The target is a bacterial HIT domain-containing protein, a member of the histidine triad family. Its site consists mostly of loops, together with a helix near the N-terminus and a little of one strand. The binder was a nanobody (VHH), numbered here sequentially along the chain rather than by an antibody scheme.

Target sequence: MSDDIFSKIAQGEIEVPLVDSNEYAVAFADINPQAPVHLLVIPKKKFLNVTELAADSTYMQAVMSLAVSAASKAGLTNGYRLVFNTGQDGGQTVPYVHCHVLGGRSLTWPPG

Starting nanobody: DVQLVESGGGLVQPGGSLRLSCAASGFLGNVILMGWFRQAPGKEREFIGAIHVRSGLLYYAVSEKGRFTISRDNSKNTLYLQMNSLRPEDTAVYYCAASLSKVLSFEVPAFNYWGQGTLVTVSS

Modelled complex:
Amino acid sequence: MSDDIFSKIAQGEIEVPLVDSNEYAVAFADINPQAPVHLLVIPKKKFLNVTELAADSTYMQAVMSLAVSAASKAGLTNGYRLVFNTGQDGGQTVPYVHCHVLGGRSLTWPPG
Amino acid sequence: DVQLVESGGGLVQPGGSLRLSCAASGFLGNVILMGWFRQAPGKEREFIGAIHVRSGLLYYAVSEKGRFTISRDNSKNTLYLQMNSLRPEDTAVYYCAASLSKVLSFEVPAFNYWGQGTLVTVSS
């Protein structure tokens, strides 16, 4: 039994409205947005966290390029923040790597 | 406290249609998702689809590809499941459920409130 929602989305078991996609990644809205624009970008293959993702140049590039493209499509011309929550101290609650795209307001200091 | 009451179940012929309703009452302000599940005899409770109450975004299990549609009447706090092109395999008890979870999940434990279910029988 799959334990996480991002695996189900990536495998096509759950249909969600996509904001954008590329060959190796998909982007969709966060259910509990923390900014006027709050998107999630996930690879189509499971990696636990950004440490694992960074070891795969193809999937890492696809996730980052899609995050940038999705930010542009969402109109974030004045800037945005990309966040990978990693491990317990980083607040990772789903064991599938995901990049948050946050924008549509001032995101001020501190970053966390 | 949230109360959910399903209605609209019954006997239908293969190829037919049926519309299920779920009337929600009580303290609904914290409800994040409302959704439909079903449980066929001898099987686990299976996710069908859900609506994010605030945004109206819809989530569907792909297994029912285009045959089932979820909608919600905000003025009556009623969730609907429109089922078309019904097959004998759709025979199950259908449940309405509500989740307060801020973390997206379609697993049974993520849903805090459940109706008692309505039986749909598709004869063949």
């Amino acid at each position: 039994m799959s334990d996480d929602i991002f695996s189900k989305i990536a495998q096509g078991e759950i249909e969600v409205p996509l904001v954008d996609s590329n060959e190796y990644a998909v982007a969709f809205a966060d259910i509990n947005p923390q900014a006027p624009v709050h998107l999630l970008v996930i690879p189509k293959k499971k990696f636990l966290n950004v440490t694992e993702l960074a070891a795969d140049s193809t999937y890492m590039q696809a996730v980052m390029s899609l995050a940038v493209s999705a930010a542009s499509k969402a109109g974030l011309t004045n800037g945005y923040r990309l966040v990978f929550n990693t491990g317990q101290d980083g607040g990772q609650t789903v064991p599938y790597v995901h990049c948050h795209v946050l924008g549509g307001r001032s995101l001020t200091w501190p970053p966390g | 406290d949230v109360q959910l009451v399903e209605s609209g179940g019954g006997l239908v012929q293969p190829g037919g249609s049926l519309r299920l309703s779920c009337a929600a009452s009580g303290f609904l302000g914290n409800v994040i998702l409302m959704g439909w599940f079903r449980q066929a005899p001898g099987k686990e409770r299976e996710f069908i689809g859900a609506i994010h109450v605030r945004s109206g975004l819809l989530y569907y299990a792909v297994s029912e590809k285009g045959r089932f549609t979820i909608s919600r009447d905000n003025s009556k706090n009623t969730l609907y499941l429109q089922m078309n092109s019904l097959r004998p395999e759709d025979t199950a008890v259908y449940y309405c459920a509500a989740s307060l979870s801020k973390v997206l999940s379609f697993e049974v434990p993520a849903f805090n409130y459940w109706g008692q279910g309505t039986l749909v029988t598709v004869s063949s």

All structures and effects on binding described here were computed, and none was measured in a laboratory.

In the starting design, binder I32 and L33 (CDR1), H52 (CDR2) and L104 (CDR3) gathered around target I31. CDR3 also met the helix at target I5 and K8, while CDR2 and framework residues lined the target loop from G12 to P17. Each variant was made from, and compared with, the best design so far, called the parent. All mutations were in the binder.

The first variant combined H52→N in CDR2 with S101→N in CDR3 and ranked far higher than the start, becoming the parent. H52 had hydrogen-bonded to the backbone of target I31 and rested against that residue; asparagine kept only the hydrogen bond. Position 101 had no steady target contact before or after. A smaller polar group may fit better beside that backbone, but the contacts did not explain the gain, and neither mutation was tested alone.

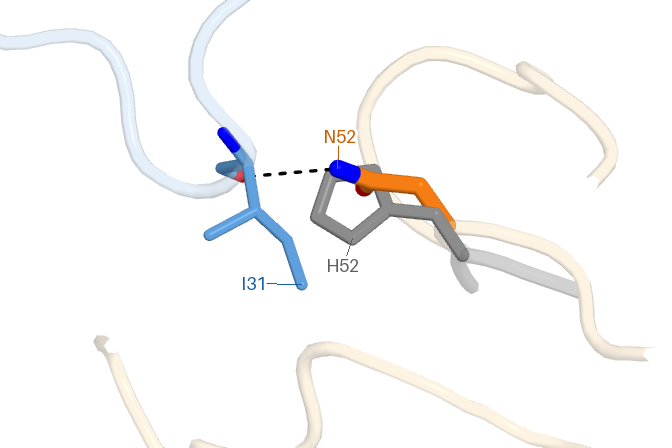
H52→N beside target I31, with the old side chain in gray, the new one in orange and the target in blue. Only one of the repeated predictions is pictured each time, with dashes for its possible hydrogen bonds; the text goes by what most predictions agree on, which may be fewer bonds.

N52→D with Y59→F, both in CDR2, was computed to be strongly unfavorable. In the parent, N52 bonded to the backbone of target I31 and Y59 lay against target V16, whereas the variant could not be placed reliably. Aspartate lacks asparagine's hydrogen-bond donor and phenylalanine lacks tyrosine's hydroxyl, so either small change could have mattered.

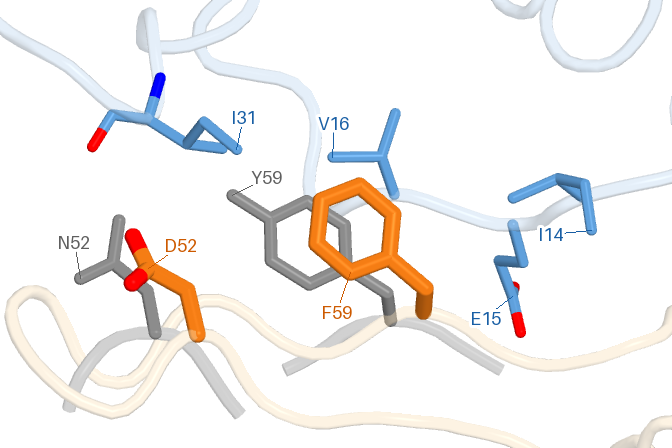
Y59→F and N52→D with target I14, E15, V16 and I31.

G29→S in CDR1 with R54→K in CDR2 left the ranking about the same, and the parent was kept. Neither residue at position 29 engaged the target steadily. R54 had only grazed target N32, and lysine made no lasting contact, so there was apparently little to lose.

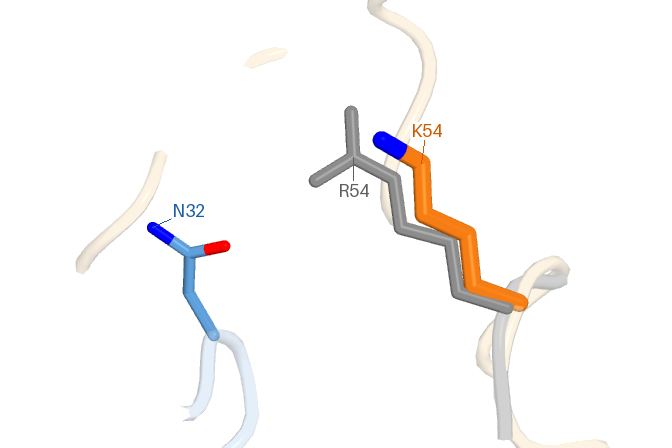
R54→K near target N32.

With Y59→E and the CDR3 mutation V103→I, the modelled interaction got much weaker. Y59 had covered target V16, and V103 had brushed target I31, T93 and V94. No dependable arrangement emerged for the variant. A carboxylate would plausibly be a poor neighbor for valine, although the extra bulk at 103 could also have contributed.

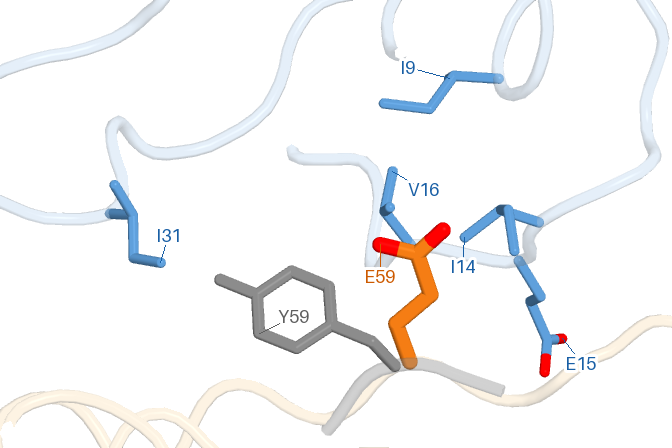
Y59→E, laid onto the parent's pose, with target I9, I14, E15, V16 and I31.

N52→R together with L104→R was expected to reduce affinity sharply. N52 had supplied the hydrogen bond to target I31, while L104 sat against target I5 and I31. The variant's position was too uncertain to assign contacts. Long, charged side chains probably suited this compact, nonpolar patch poorly, but their separate effects were unknown.

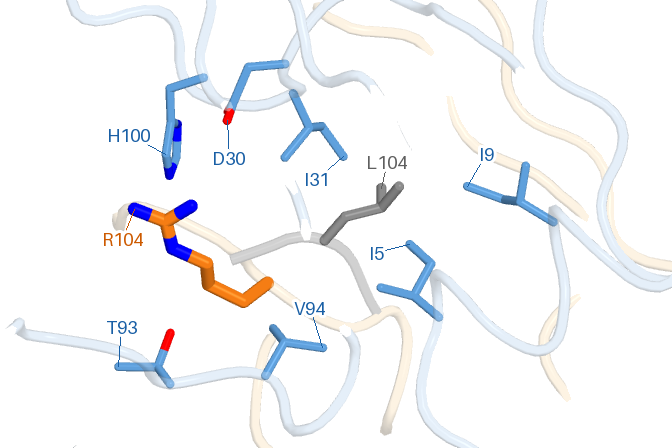
L104→R among target I5, I9, D30, I31, T93, V94 and H100.

The variant carrying R54→A and, in CDR3, E107→W ranked far lower. The parent had a glancing contact from R54 to target N32 and a salt bridge from E107 to target K8; the variant gave no trustworthy complex. Tryptophan cannot replace that charge pairing, which may account for part of the drop.

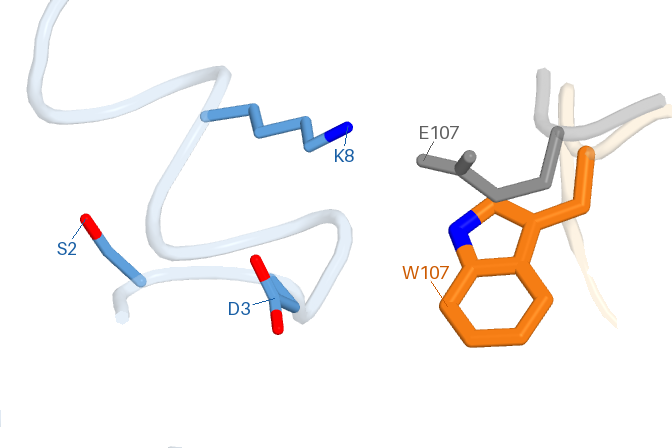
E107→W with target S2, D3 and K8.

F106→L, alone in CDR3, was computed to be highly unfavorable. The phenylalanine had lain against target I5 and I14, linking the helix to the neighboring loop, and with leucine the binder had no well-defined placement. Since leucine is also hydrophobic, the ring's reach or flat shape seemed to matter here.

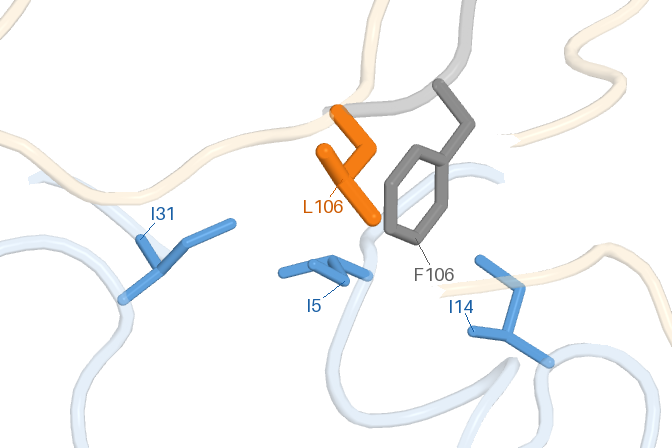
F106→L with target I5, I14 and I31.

S105→D, also alone in CDR3, was expected to enhance affinity, and it joined N52 and N101 in the new parent. Neither serine nor aspartate touched the target steadily, but elsewhere binder Y59 gained contact with target P17. The effect may have been indirect, through the shape or charge of CDR3; the contacts did not establish a cause.

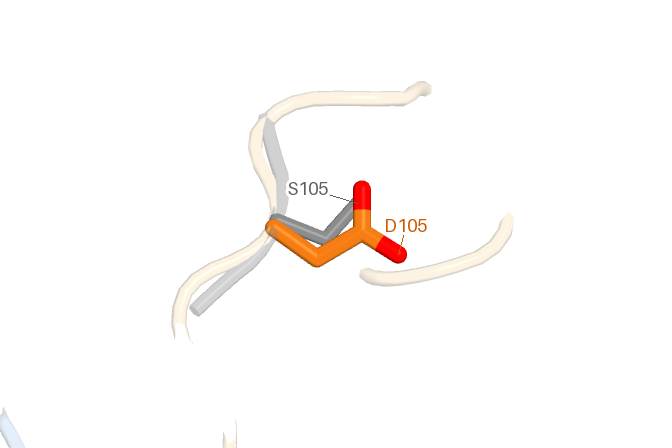
S105→D, with no target residue close enough to be drawn.

Pairing Y59→D with F106→W made the modelled interaction far weaker. Y59 had spanned target V16 and P17, and F106 had met target I5 and I14, but the new contacts could not be determined. Aspartate offered a charge to a nonpolar surface, and tryptophan may have been too large for its place. Either could have been responsible.

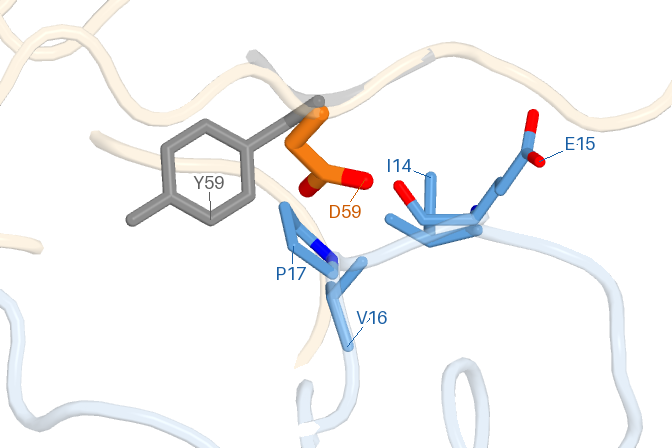
Y59→D, laid onto the parent's pose, with target I14, E15, V16 and P17.

N101→L with L104→I ranked far below the parent. Isoleucine still touched target I5 and I31, as leucine had, and position 101 remained without a steady partner, so the contacts did not account for the loss. Branching nearer the backbone at 104, or losing a polar group at 101, might have strained CDR3.

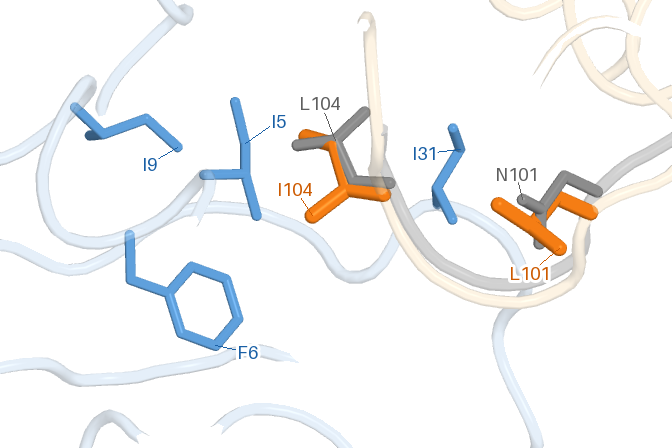
L104→I and N101→L with target I5, F6, I9 and I31.

R54→Q plus L104→Q was expected to reduce affinity greatly. In this parent, R54 hydrogen-bonded to target N32 and L104 rested on target I5 and I31. The variant found no convincing orientation. Glutamine is close to leucine in size but polar, which could be costly against isoleucines, though the change at 54 was not separated from it.

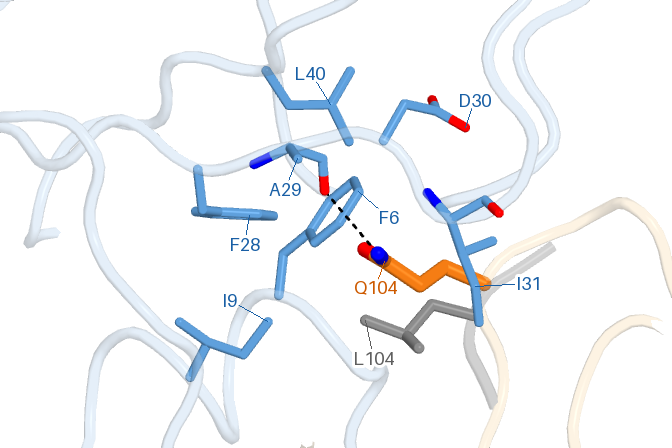
L104→Q with target F6, I9, F28, A29, D30, I31 and L40.

R54→K with F106→V was computed to be very unfavorable. Lysine lost the hydrogen bond to target N32, and valine met target T93 instead of I5 and I14 as the binder shifted. Binder L57 picked up target A29, and binder Y59 gained target I5 and I14 while leaving P17. Binder I32 and K102 parted from target I31 and N32, respectively. The rearrangement was consistent with an anchoring role for F106, without isolating it.

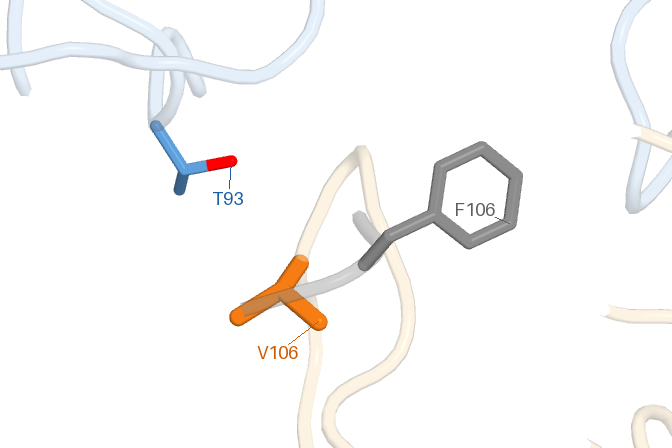
F106→V near target T93, with the parent laid onto the new pose.

E107→S on its own ranked lower. The salt bridge to target K8 disappeared, and the short, neutral serine made no steady contact in its place. The charge pair therefore appeared useful, although removing it cost less than replacing F106 with leucine had.

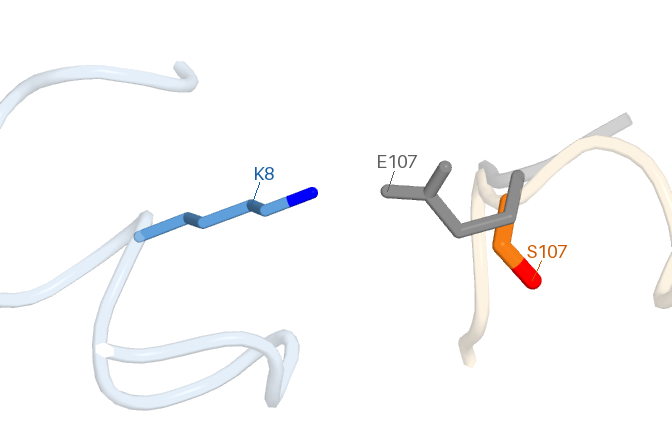
E107→S with target K8.

I32→L in CDR1 with R54→P was computed to be roughly neutral and was not carried forward. The contact made by binder position 32 moved from target I31 to target N32, while proline gave up arginine's hydrogen bond to that same asparagine. That bond seemed dispensable, unless the leucine compensated for it.

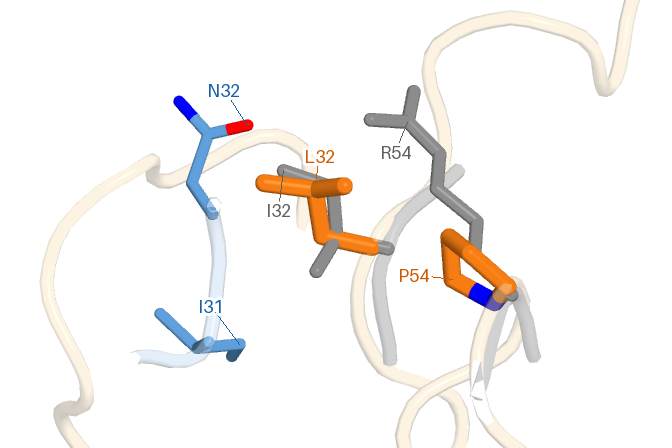
I32→L and R54→P with target I31 and N32.

The single mutation Y59→K weakened the modelled interaction severely. Tyrosine had lain across target V16 and P17, whereas the lysine variant could not be positioned with any certainty. A flexible, charged chain was probably a poor substitute for a broad ring on this nonpolar stretch.

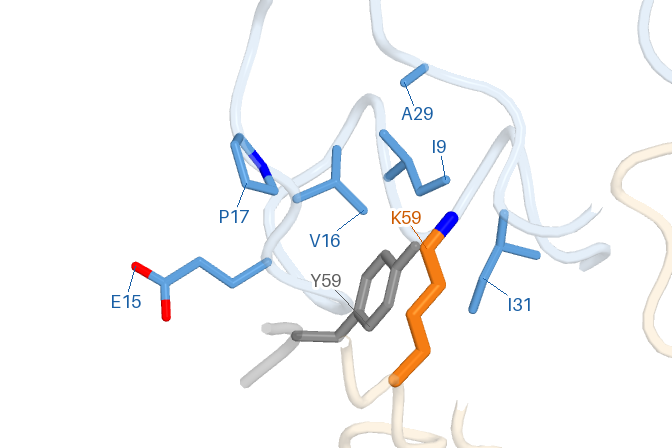
Y59→K with target I9, E15, V16, P17, A29 and I31.

R54→W with Y59→W ranked much lower. The parent's hydrogen bond from R54 to target N32 and its contacts from Y59 to target V16 and P17 gave way to an uncertain complex. Keeping an aromatic ring at 59 was not enough in this pair, perhaps because tryptophan was too bulky at one position or both.

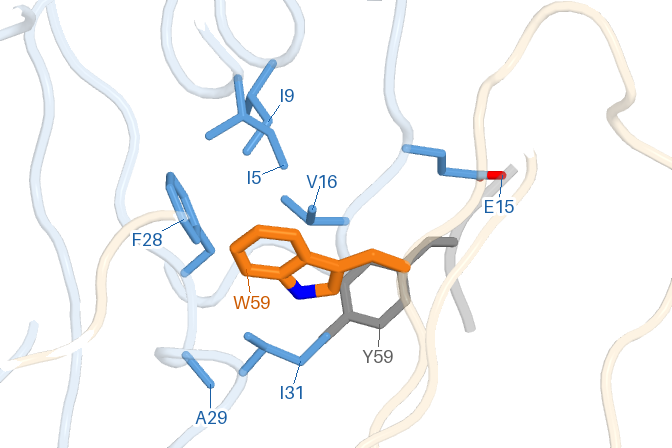
Y59→W with target I5, I9, E15, V16, F28, A29 and I31.

The best design overall carried H52→N, S101→N and S105→D. It ranked far higher than the start, and its interface was predicted with moderate confidence.

Final nanobody: DVQLVESGGGLVQPGGSLRLSCAASGFLGNVILMGWFRQAPGKEREFIGAINVRSGLLYYAVSEKGRFTISRDNSKNTLYLQMNSLRPEDTAVYYCAASLNKVLDFEVPAFNYWGQGTLVTVSS

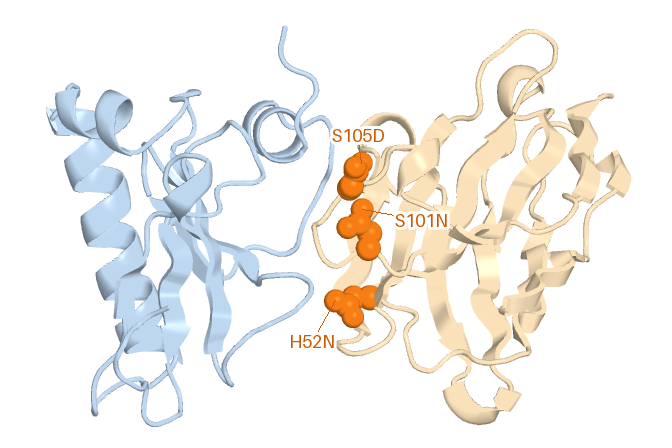
The final complex, with the target in pale blue, the binder in pale orange and side chains that differ from the start as orange spheres.

The predictions favored a binder that covered the target's nonpolar residues with closely fitting side chains. The clearest cases, each supported by a single mutation, were binder F106 against target I5 and I14, and binder Y59 against target V16 and P17. An acidic residue at binder 107, opposite target K8, made a smaller contribution. Around target I31, the favored binder had leucine at 104 and a small, neutral hydrogen-bonding residue at 52, though that evidence came only from paired mutations. Polar N101 and acidic D105 belonged to the preferred CDR3 despite lacking steady target contacts, and only D105 was tested alone.

The framework also carried part of the modelled interface. Binder Y60 and V62 formed backbone hydrogen bonds with target E15 and E13, and binder F47 met target I14. These positions, like binder L33 and L57, were never varied. Binder positions 29, 32 and 54 accepted some substitutions with little change.

The predictions argued against a charge at binder 59, a smaller aliphatic residue at 106 and loss of the salt bridge at 107. More tentatively, they disfavored charge at 52 and polar side chains at 104. Chemical similarity offered little protection: every variant that replaced Y59, L104 or F106 ranked far lower, so the favored design kept all three.